The target was the FliG C-terminal domain-containing flagellar motor switch protein of Escherichia coli.

Target sequence: MILDQMRERDEEVLGQIQDEMYDFFILSRQNEEVRRRLLDEVPMEDWAVALKGTEALLRRSIYAVMPKRQAQQLEAITARLGPVPVSRIEQIRREIMGIARELEEAGEIQLQLFAERTAE

Starting nanobody, numbered sequentially along the chain: ELQLVESGGGLVQAGGSLTVSCAASGRTRYIGYMAWSRQAPGKERELVAGITYRGNTDYADTVKGRFTISRDNAKNTLYLQMNSLKPEDTAMYYCAATRRFIPSGLSDLDYWGQGTQVTVSG

Modelled complex:
């Protein structure tokens, strides 16, 4: 109810807040169950595009939950992938996080949206 | 496996309006991209409009401003609202889909319906 009213009045601002909460890069701190589930929902071709320009930590976290054959497939697709506009990369990342949000709203996964505070 | 069934086609006079719809059913939980294409007799099949899971749309130049694509993810149903119809819009309209969020072209659409005929007279 409240979210519907906010969407009616200021859809752009609500969308921007949600995009910040569900940033693609939070995937590096999700558990294996969440990462595997997203791999099941999204084709390897879309993952190859989404992972362009990412830090090694995020890339490794996604690869770490793949069977060897799937990882080899993703490597092959990535090797053949030419330049991709940044706007398209960002669009695909948002689509992936949209799936993650829907799964969480349905109670099928739980996302860690914020890093735990740490003492250095 | 995804099955696509179109409905809503028919005969309409030029300047009129028509809505076609496509019901998707099957085992696929999320459909990344859905689209309408059309083929008139003797012509090549062309993409008319497409829509991503999150609702980003794209339109052929020939239909911009007249056609509106939308989807209902809860029902897995795709719609095309066609206004200001012209005889040139006469074609078989096909629903298509893929799990990919952004296909490169028609060859990336894995699932196709049987089509629904739209005929614009006048």
């Amino acid at each position: 109810m409240i979210l519907d009213q906010m969407r009616e009045r200021d859809e752009e601002v609500l969308g921007q807040i949600q995009d910040e909460m569900y940033d693609f890069f939070i995937l590096s701190r999700q558990n294996e169950e969440v990462r595997r589930r997203l791999l099941d929902e999204v084709p390897m071709e879309d993952w190859a595009v989404a992972l362009k320009g990412t830090e090694a930590l995020l890339r490794r976290s996604i690869y770490a939950v793949m069977p060897k054959r799937q990882a080899q497939q993703l490597e092959a697709i990535t090797a053949r992938l030419g330049p991709v506009p940044v706007s398209r990369i960002e669009q695909i990342r948002r689509e992936i996080m949209g799936i993650a949000r829907e799964l969480e709203e349905a109670g099928e996964i739980q996302l860690q949206l914020f890093a735990e505070r740490t003492a250095e | 496996e995804l099955q696509l069934v179109e409905s809503g086609g028919g005969l309409v006079q030029a300047g009129g309006s028509l809505t076609v719809s496509c019901a998707a059913s099957g085992r696929t939980r999320y459909i990344g991209y859905m689209a309408w294409s059309r083929q008139a007799p003797g012509k090549e099949r062309e993409l008319v409009a497409g829509i991503t899971y999150r609702g980003n749309t794209d339109y052929a130049d020939t239909v911009k401003g007249r056609f509106t694509i939308s989807r209902d993810n809860a029902k897995n149903t795709l719609y095309l609202q066609m206004n200001s119809l012209k005889p040139e819009d006469t074609a078989m309209y096909y629903c298509a889909a893929t799990r990919r969020f952004i296909p490169s072209g028609l060859s990336d659409l894995d699932y196709w319906g049987q089509g629904t005929q739209v005929t614009v007279s006048g």

All structures and effects on binding described here were computed, and are plausible estimates rather than measurements.

In step 1, the CDR3 mutations R100G and F101E likely made the nanobody a looser binder than the parent sequence, here the starting design. Binder Arg100 had rested against target Pro43 and Glu45, while Phe101 had contacted target Val42, Asp46, Ile92, Glu95, Ile96 and Ile99. No reliable binding pose emerged. A carboxylate probably suited this hydrophobic, acid-flanked patch poorly, although glycine could also have loosened the loop. Neither mutation was kept.

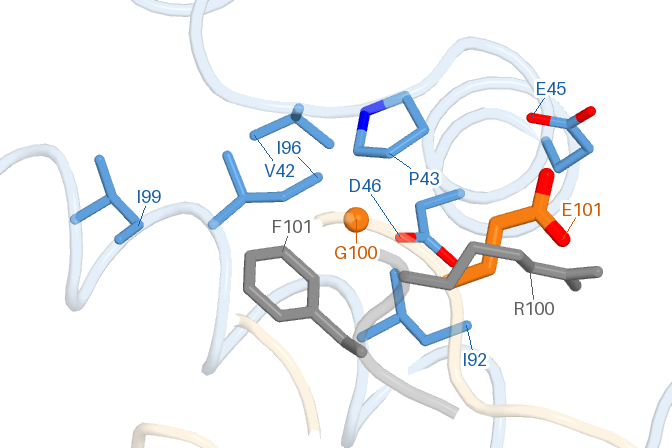
F101E and R100G overlaid on the parent pose near target Val42, Pro43 and Asp46, with old side chains gray, new ones orange and target residues blue. Only one of the repeated predictions is pictured each time, with dashes for its possible hydrogen bonds; the discussion ignores those that don't recur across predictions.

The predicted outcome of step 2, R54K in CDR2, was a loss against the parent sequence. Binder Arg54 had contacted target Arg94 and Glu95, with a backbone hydrogen bond to the latter. Lysine preserved a potentially repulsive charge near target Arg94 and Arg101 while giving up the broad guanidinium group. The variant could not be placed confidently and was dropped.

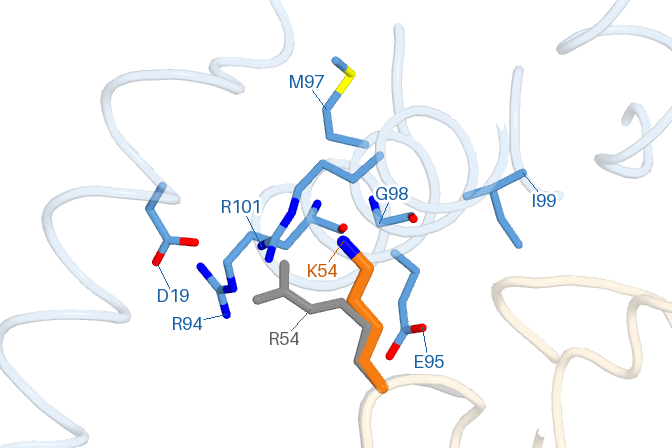
R54K overlaid on the parent pose near target Arg94, Glu95 and Arg101.

Step 3 combined R54W and F101Y, and predicted affinity fell below that of the parent sequence. Tryptophan removed the charge near target Arg94 but added bulk, and tyrosine added a hydroxyl to a ring that had faced target Val42, Ile92 and Ile96. Either might have fitted badly, but the pose was too uncertain to tell, and both were discarded.

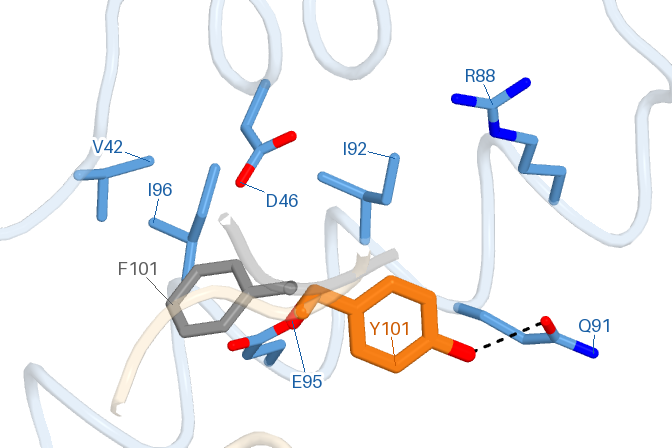
F101Y with target Val42, Asp46, Ile92 and Ile96.

Given T52N and F101H in step 4, binding was expected to diminish, so the parent sequence stood. In CDR2, Thr52 had hydrogen-bonded to target Glu95, and asparagine changed the reach of that polar group. Histidine offered a more polar ring to the patch around target Ile96 and Ile99. Without a dependable pose, both remained possible causes.

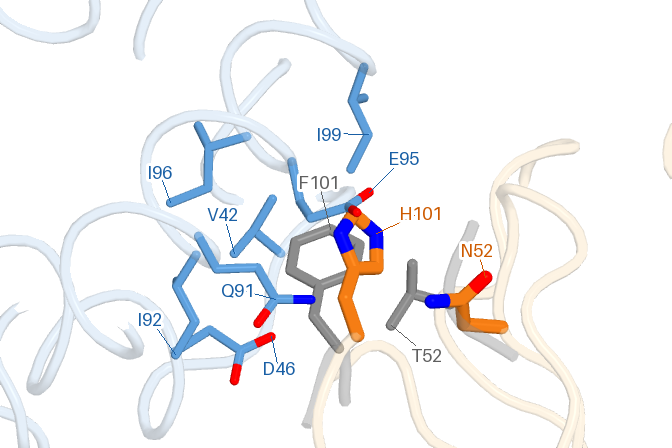
F101H and T52N with target Val42, Glu95 and Ile99.

In step 5, T52D likely weakened binding relative to the parent sequence and was not retained. The binding geometry was unresolved, but replacing a hydroxyl with a carboxylate would be expected to turn the hydrogen bond with target Glu95 into a repulsion.

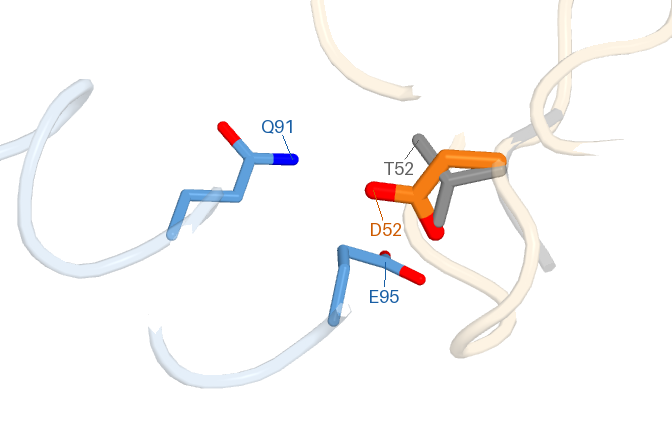
T52D overlaid on the parent pose beside target Gln91 and Glu95.

For Y30M in CDR1, step 6, the computed outcome was a loss compared with the parent sequence. Binder Tyr30 had lain against target Glu41 and Ile99. No convincing pose was found with methionine, whose flexible chain may have substituted poorly for the flat ring in this background. Tyrosine stayed.

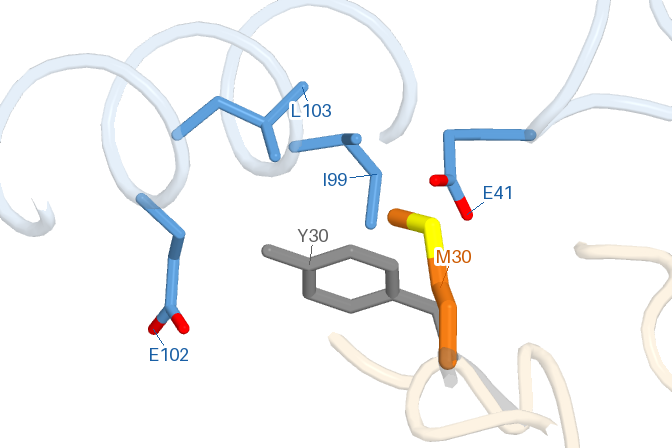
Y30M overlaid on the parent pose near target Glu41 and Ile99.

Step 7 introduced R29E and T52V, which lowered predicted affinity and left the parent sequence in place. In CDR1, Arg29 had formed a salt bridge with target Glu108 while lying close to target Arg37, so charge reversal presumably traded one repulsion for another. Valine resembled Thr52 in shape but lacked its hydroxyl for target Glu95. The complex was too uncertain to separate these effects.

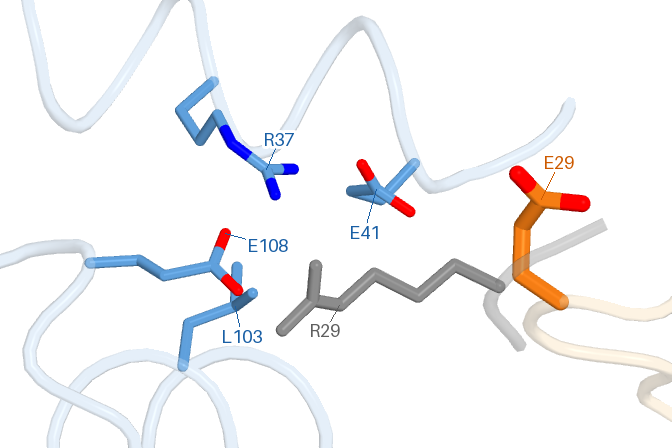
R29E with target Arg37, Glu41 and Glu108.

With Y30L and R99S in step 8, binding was expected to be poorer than for the parent sequence, and the pair was set aside. In CDR3, Arg99 had hydrogen-bonded to the backbone of target Asp40 and contacted target Pro43. Serine was probably too short to do so, and leucine removed the ring beside target Glu41 and Ile99. The variant had no well-defined pose.

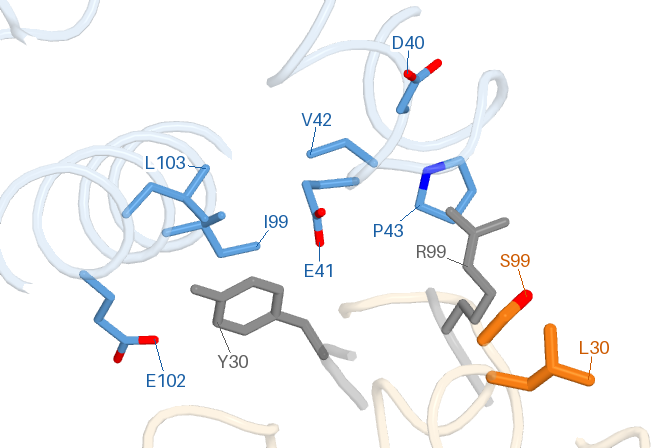
R99S and Y30L with target Asp40, Glu41, Pro43 and Ile99.

In step 9, Y53F and R100Q likely gave a looser binder than the parent sequence. Phenylalanine lacked the hydroxyl with which CDR2 Tyr53 could hydrogen-bond to target Glu102, and glutamine removed a positive charge beside target Glu45. Both plausibly reduced complementarity to this acidic surface, though no trustworthy pose was available to confirm it. Neither was carried forward.

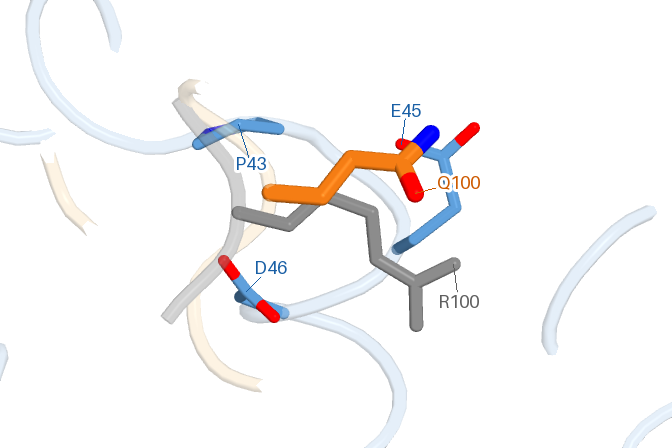
R100Q overlaid on the parent pose near target Pro43, Glu45 and Asp46.

The modelled outcome of step 10, R54Y with R100Y, was a loss, and the parent sequence was retained. Phenol rings replaced the binder arginines that had met target Arg94 and Glu95 on one side and target Pro43 and Glu45 on the other. The binder's placement became uncertain, and neither mutation could be blamed individually.

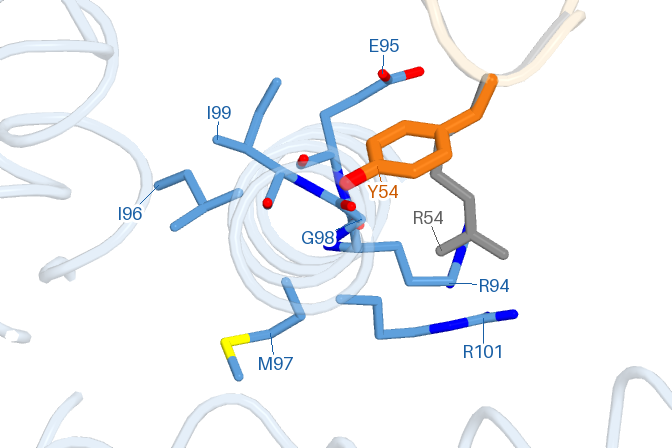
R54Y overlaid on the parent pose near target Arg94, Glu95, Gly98 and Ile99.

Step 11 tested R54F, which greatly raised predicted affinity and became part of the parent sequence. Whereas arginine had sat near target Arg94 and Arg101, Phe54 lay against target Glu95, Gly98 and Ile99. Binder Tyr30 and Asn56 gained hydrogen bonds to target Glu102 and Glu95, respectively, and Phe101 exchanged packing against target Asp46 and Ile96 for Pro43. The benefit probably came from relieving repulsion and covering the helix surface left open by glycine. Tryptophan and tyrosine had also removed the charge, so either their extra size and polarity or their accompanying mutations may have offset that advantage.

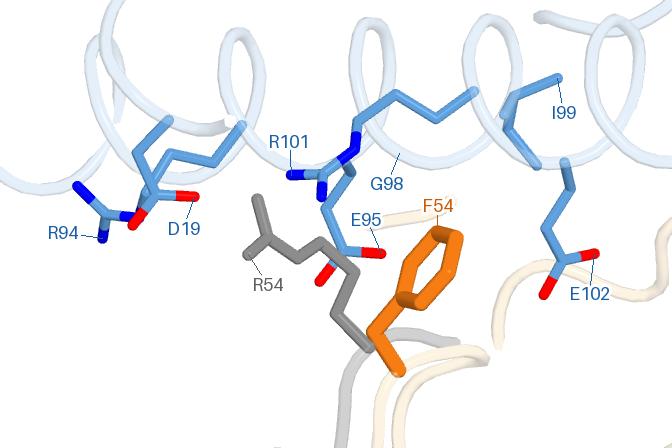
R54F with target Arg94, Glu95, Gly98, Ile99 and Arg101.

Given Y53K and F101L in step 12, binding was expected to improve on the parent sequence, and both were adopted. Binder Lys53 formed a salt bridge with target Glu102 in place of tyrosine's hydrogen bond and packing. Leu101 kept contacts with target Val42, Glu95 and Ile99 and the backbone hydrogen bond to Asp46, suggesting that this patch did not require a ring. Binder Phe54 gained a backbone hydrogen bond to target Glu95, while Tyr30 lost its contacts. Neither mutation was tested alone.

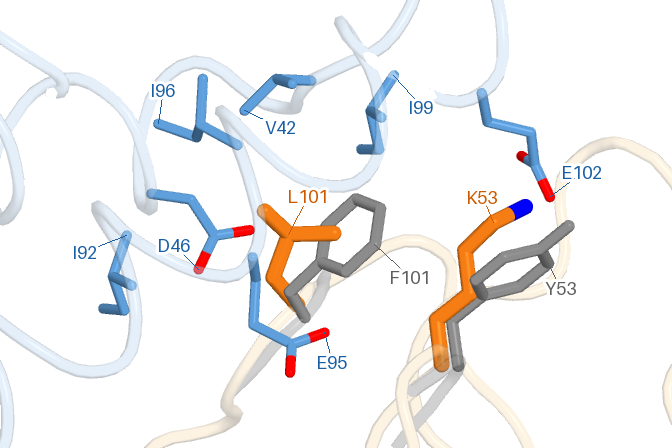
F101L and Y53K with target Val42, Asp46, Ile99 and Glu102.

In step 13, T52R and I102V likely made binding far weaker than for the parent sequence and were rejected. Binder Arg52 formed a salt bridge with target Glu95, and Val102 in CDR3 still met target Gln91 and Ile92. However, Phe54 lost its packing and backbone hydrogen bond with target Glu95, and Lys53 switched its salt bridge from target Glu102 to Glu41. The long arginine may have displaced CDR2, although the smaller valine could have contributed.

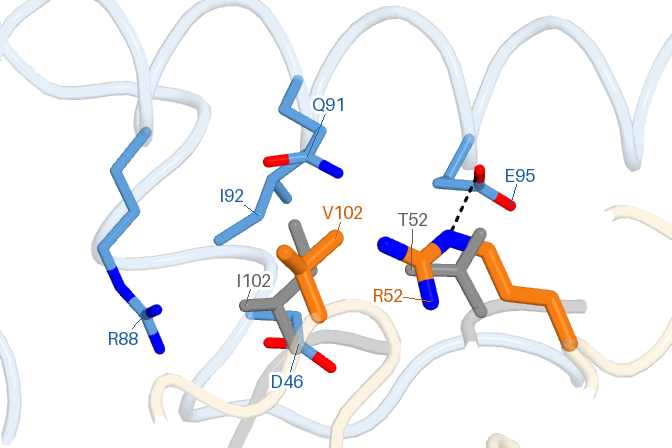
I102V and T52R with target Arg88, Gln91, Ile92 and Glu95.

For K53Y and R99Y, step 14, the predicted outcome was a loss, leaving the parent sequence unchanged. Binder Tyr53 replaced the salt bridge to target Glu102 with a hydrogen bond and packing. Tyr99 only grazed target Pro43 and Asp46 and lacked arginine's bond to the Asp40 backbone. Binder Tyr30 regained its contacts, but Phe54 lost its backbone bond to target Glu95, and Leu101 its contact with target Ile99. Removing two positive charges from beside an acidic surface was a plausible cause.

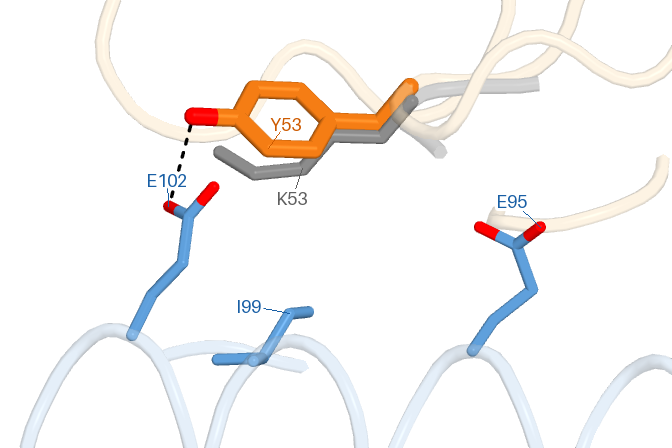
K53Y with target Glu95, Ile99 and Glu102.

Step 15 paired Y30R with T52S. Predicted affinity rose, and both entered the parent sequence. Binder Tyr30 had lacked a persistent partner, whereas Arg30 engaged target Asp40 through a salt bridge and a hydrogen bond to its backbone. Arg99 lost its own bond to that backbone, and Arg100 its contact with target Pro43. Ser52 preserved threonine's hydrogen bond and packing with target Glu95.

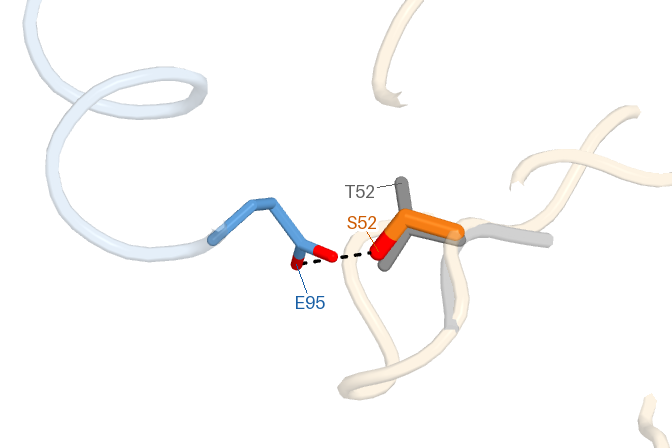
T52S beside target Glu95.

With the reversion R30Y in step 16, binding was expected to be essentially unaltered, and the parent sequence kept Arg30. Binder Tyr30 made no lasting contact, but Arg99 recovered its hydrogen bond to the backbone of target Asp40, suggesting that the two arginines could stand in for each other. Because this variant retained Ser52, the preceding gain was probably due mainly to T52S, although the contacts of serine did not explain why.

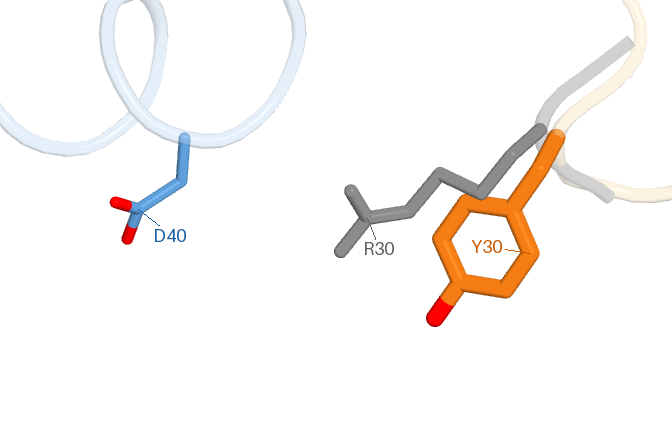
R30Y beside target Asp40.

In step 17, F54L and R100S likely produced a far looser binder than the parent sequence and were not kept. Binder Phe54 had covered target Glu95, Gly98, Ile99 and Glu102, while Arg100 had contacted target Glu45 and formed a salt bridge with Asp46. No credible pose remained. Loss of the flat ring, the charge pair or both could have been responsible.

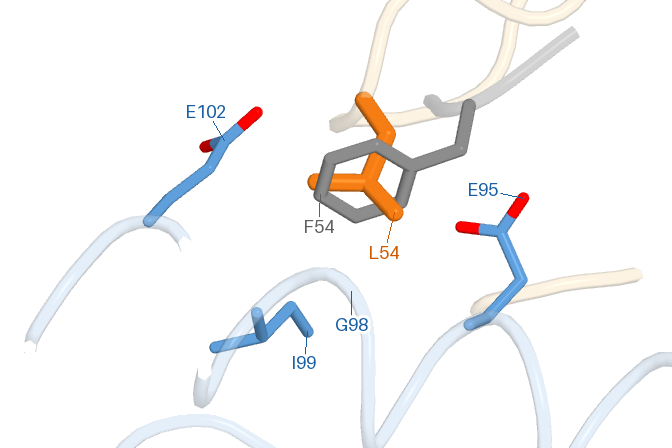
F54L with target Glu95, Gly98, Ile99 and Glu102.

The best design overall was that of step 15. It carried Y30R, T52S, Y53K, R54F and F101L and was predicted to bind far better than the starting nanobody.

Final sequence: ELQLVESGGGLVQAGGSLTVSCAASGRTRRIGYMAWSRQAPGKERELVAGISKFGNTDYADTVKGRFTISRDNAKNTLYLQMNSLKPEDTAMYYCAATRRLIPSGLSDLDYWGQGTQVTVSG

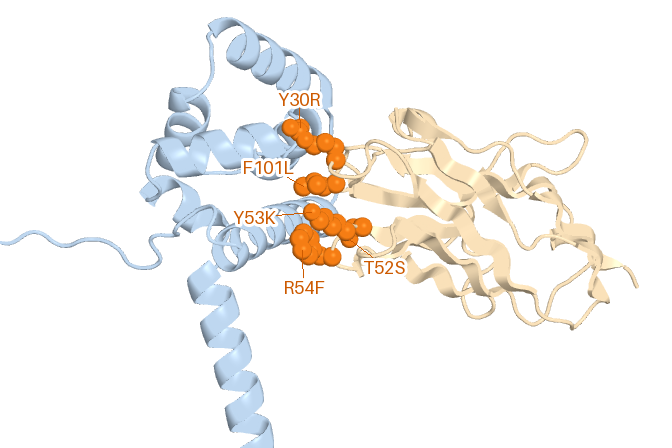
The final complex, with the target pale blue, the binder pale orange and side chains that differ from the start shown as orange spheres.

Overall, the predictions favored a binder with a nonpolar center bordered by partners for the target's acidic residues. The clearest preference was for phenylalanine at binder position 54, against the target helix at Gly98 and Ile99. Binder Leu101 covered target Val42, Ile96 and Ile99, Ile102 met target Arg88, Gln91 and Ile92, and both made backbone hydrogen bonds to target Asp46. A small hydroxyl side chain at binder position 52, preferably serine, suited target Glu95, which also bonded to binder Asn56. Around this center, the favored design paired binder Lys53, Arg100 and Asp58 with target Glu102, Asp46 and Arg88, respectively, although these pairs were not tested in isolation. Binder position 30 accepted arginine or tyrosine.

The predictions disfavored a positive charge at binder position 54, an acid at 52 and, in the starting background, methionine at 30. Less certainly, because the mutations came in pairs, they argued against polar side chains at 101, a long side chain at 52 and removal of the CDR3 arginines.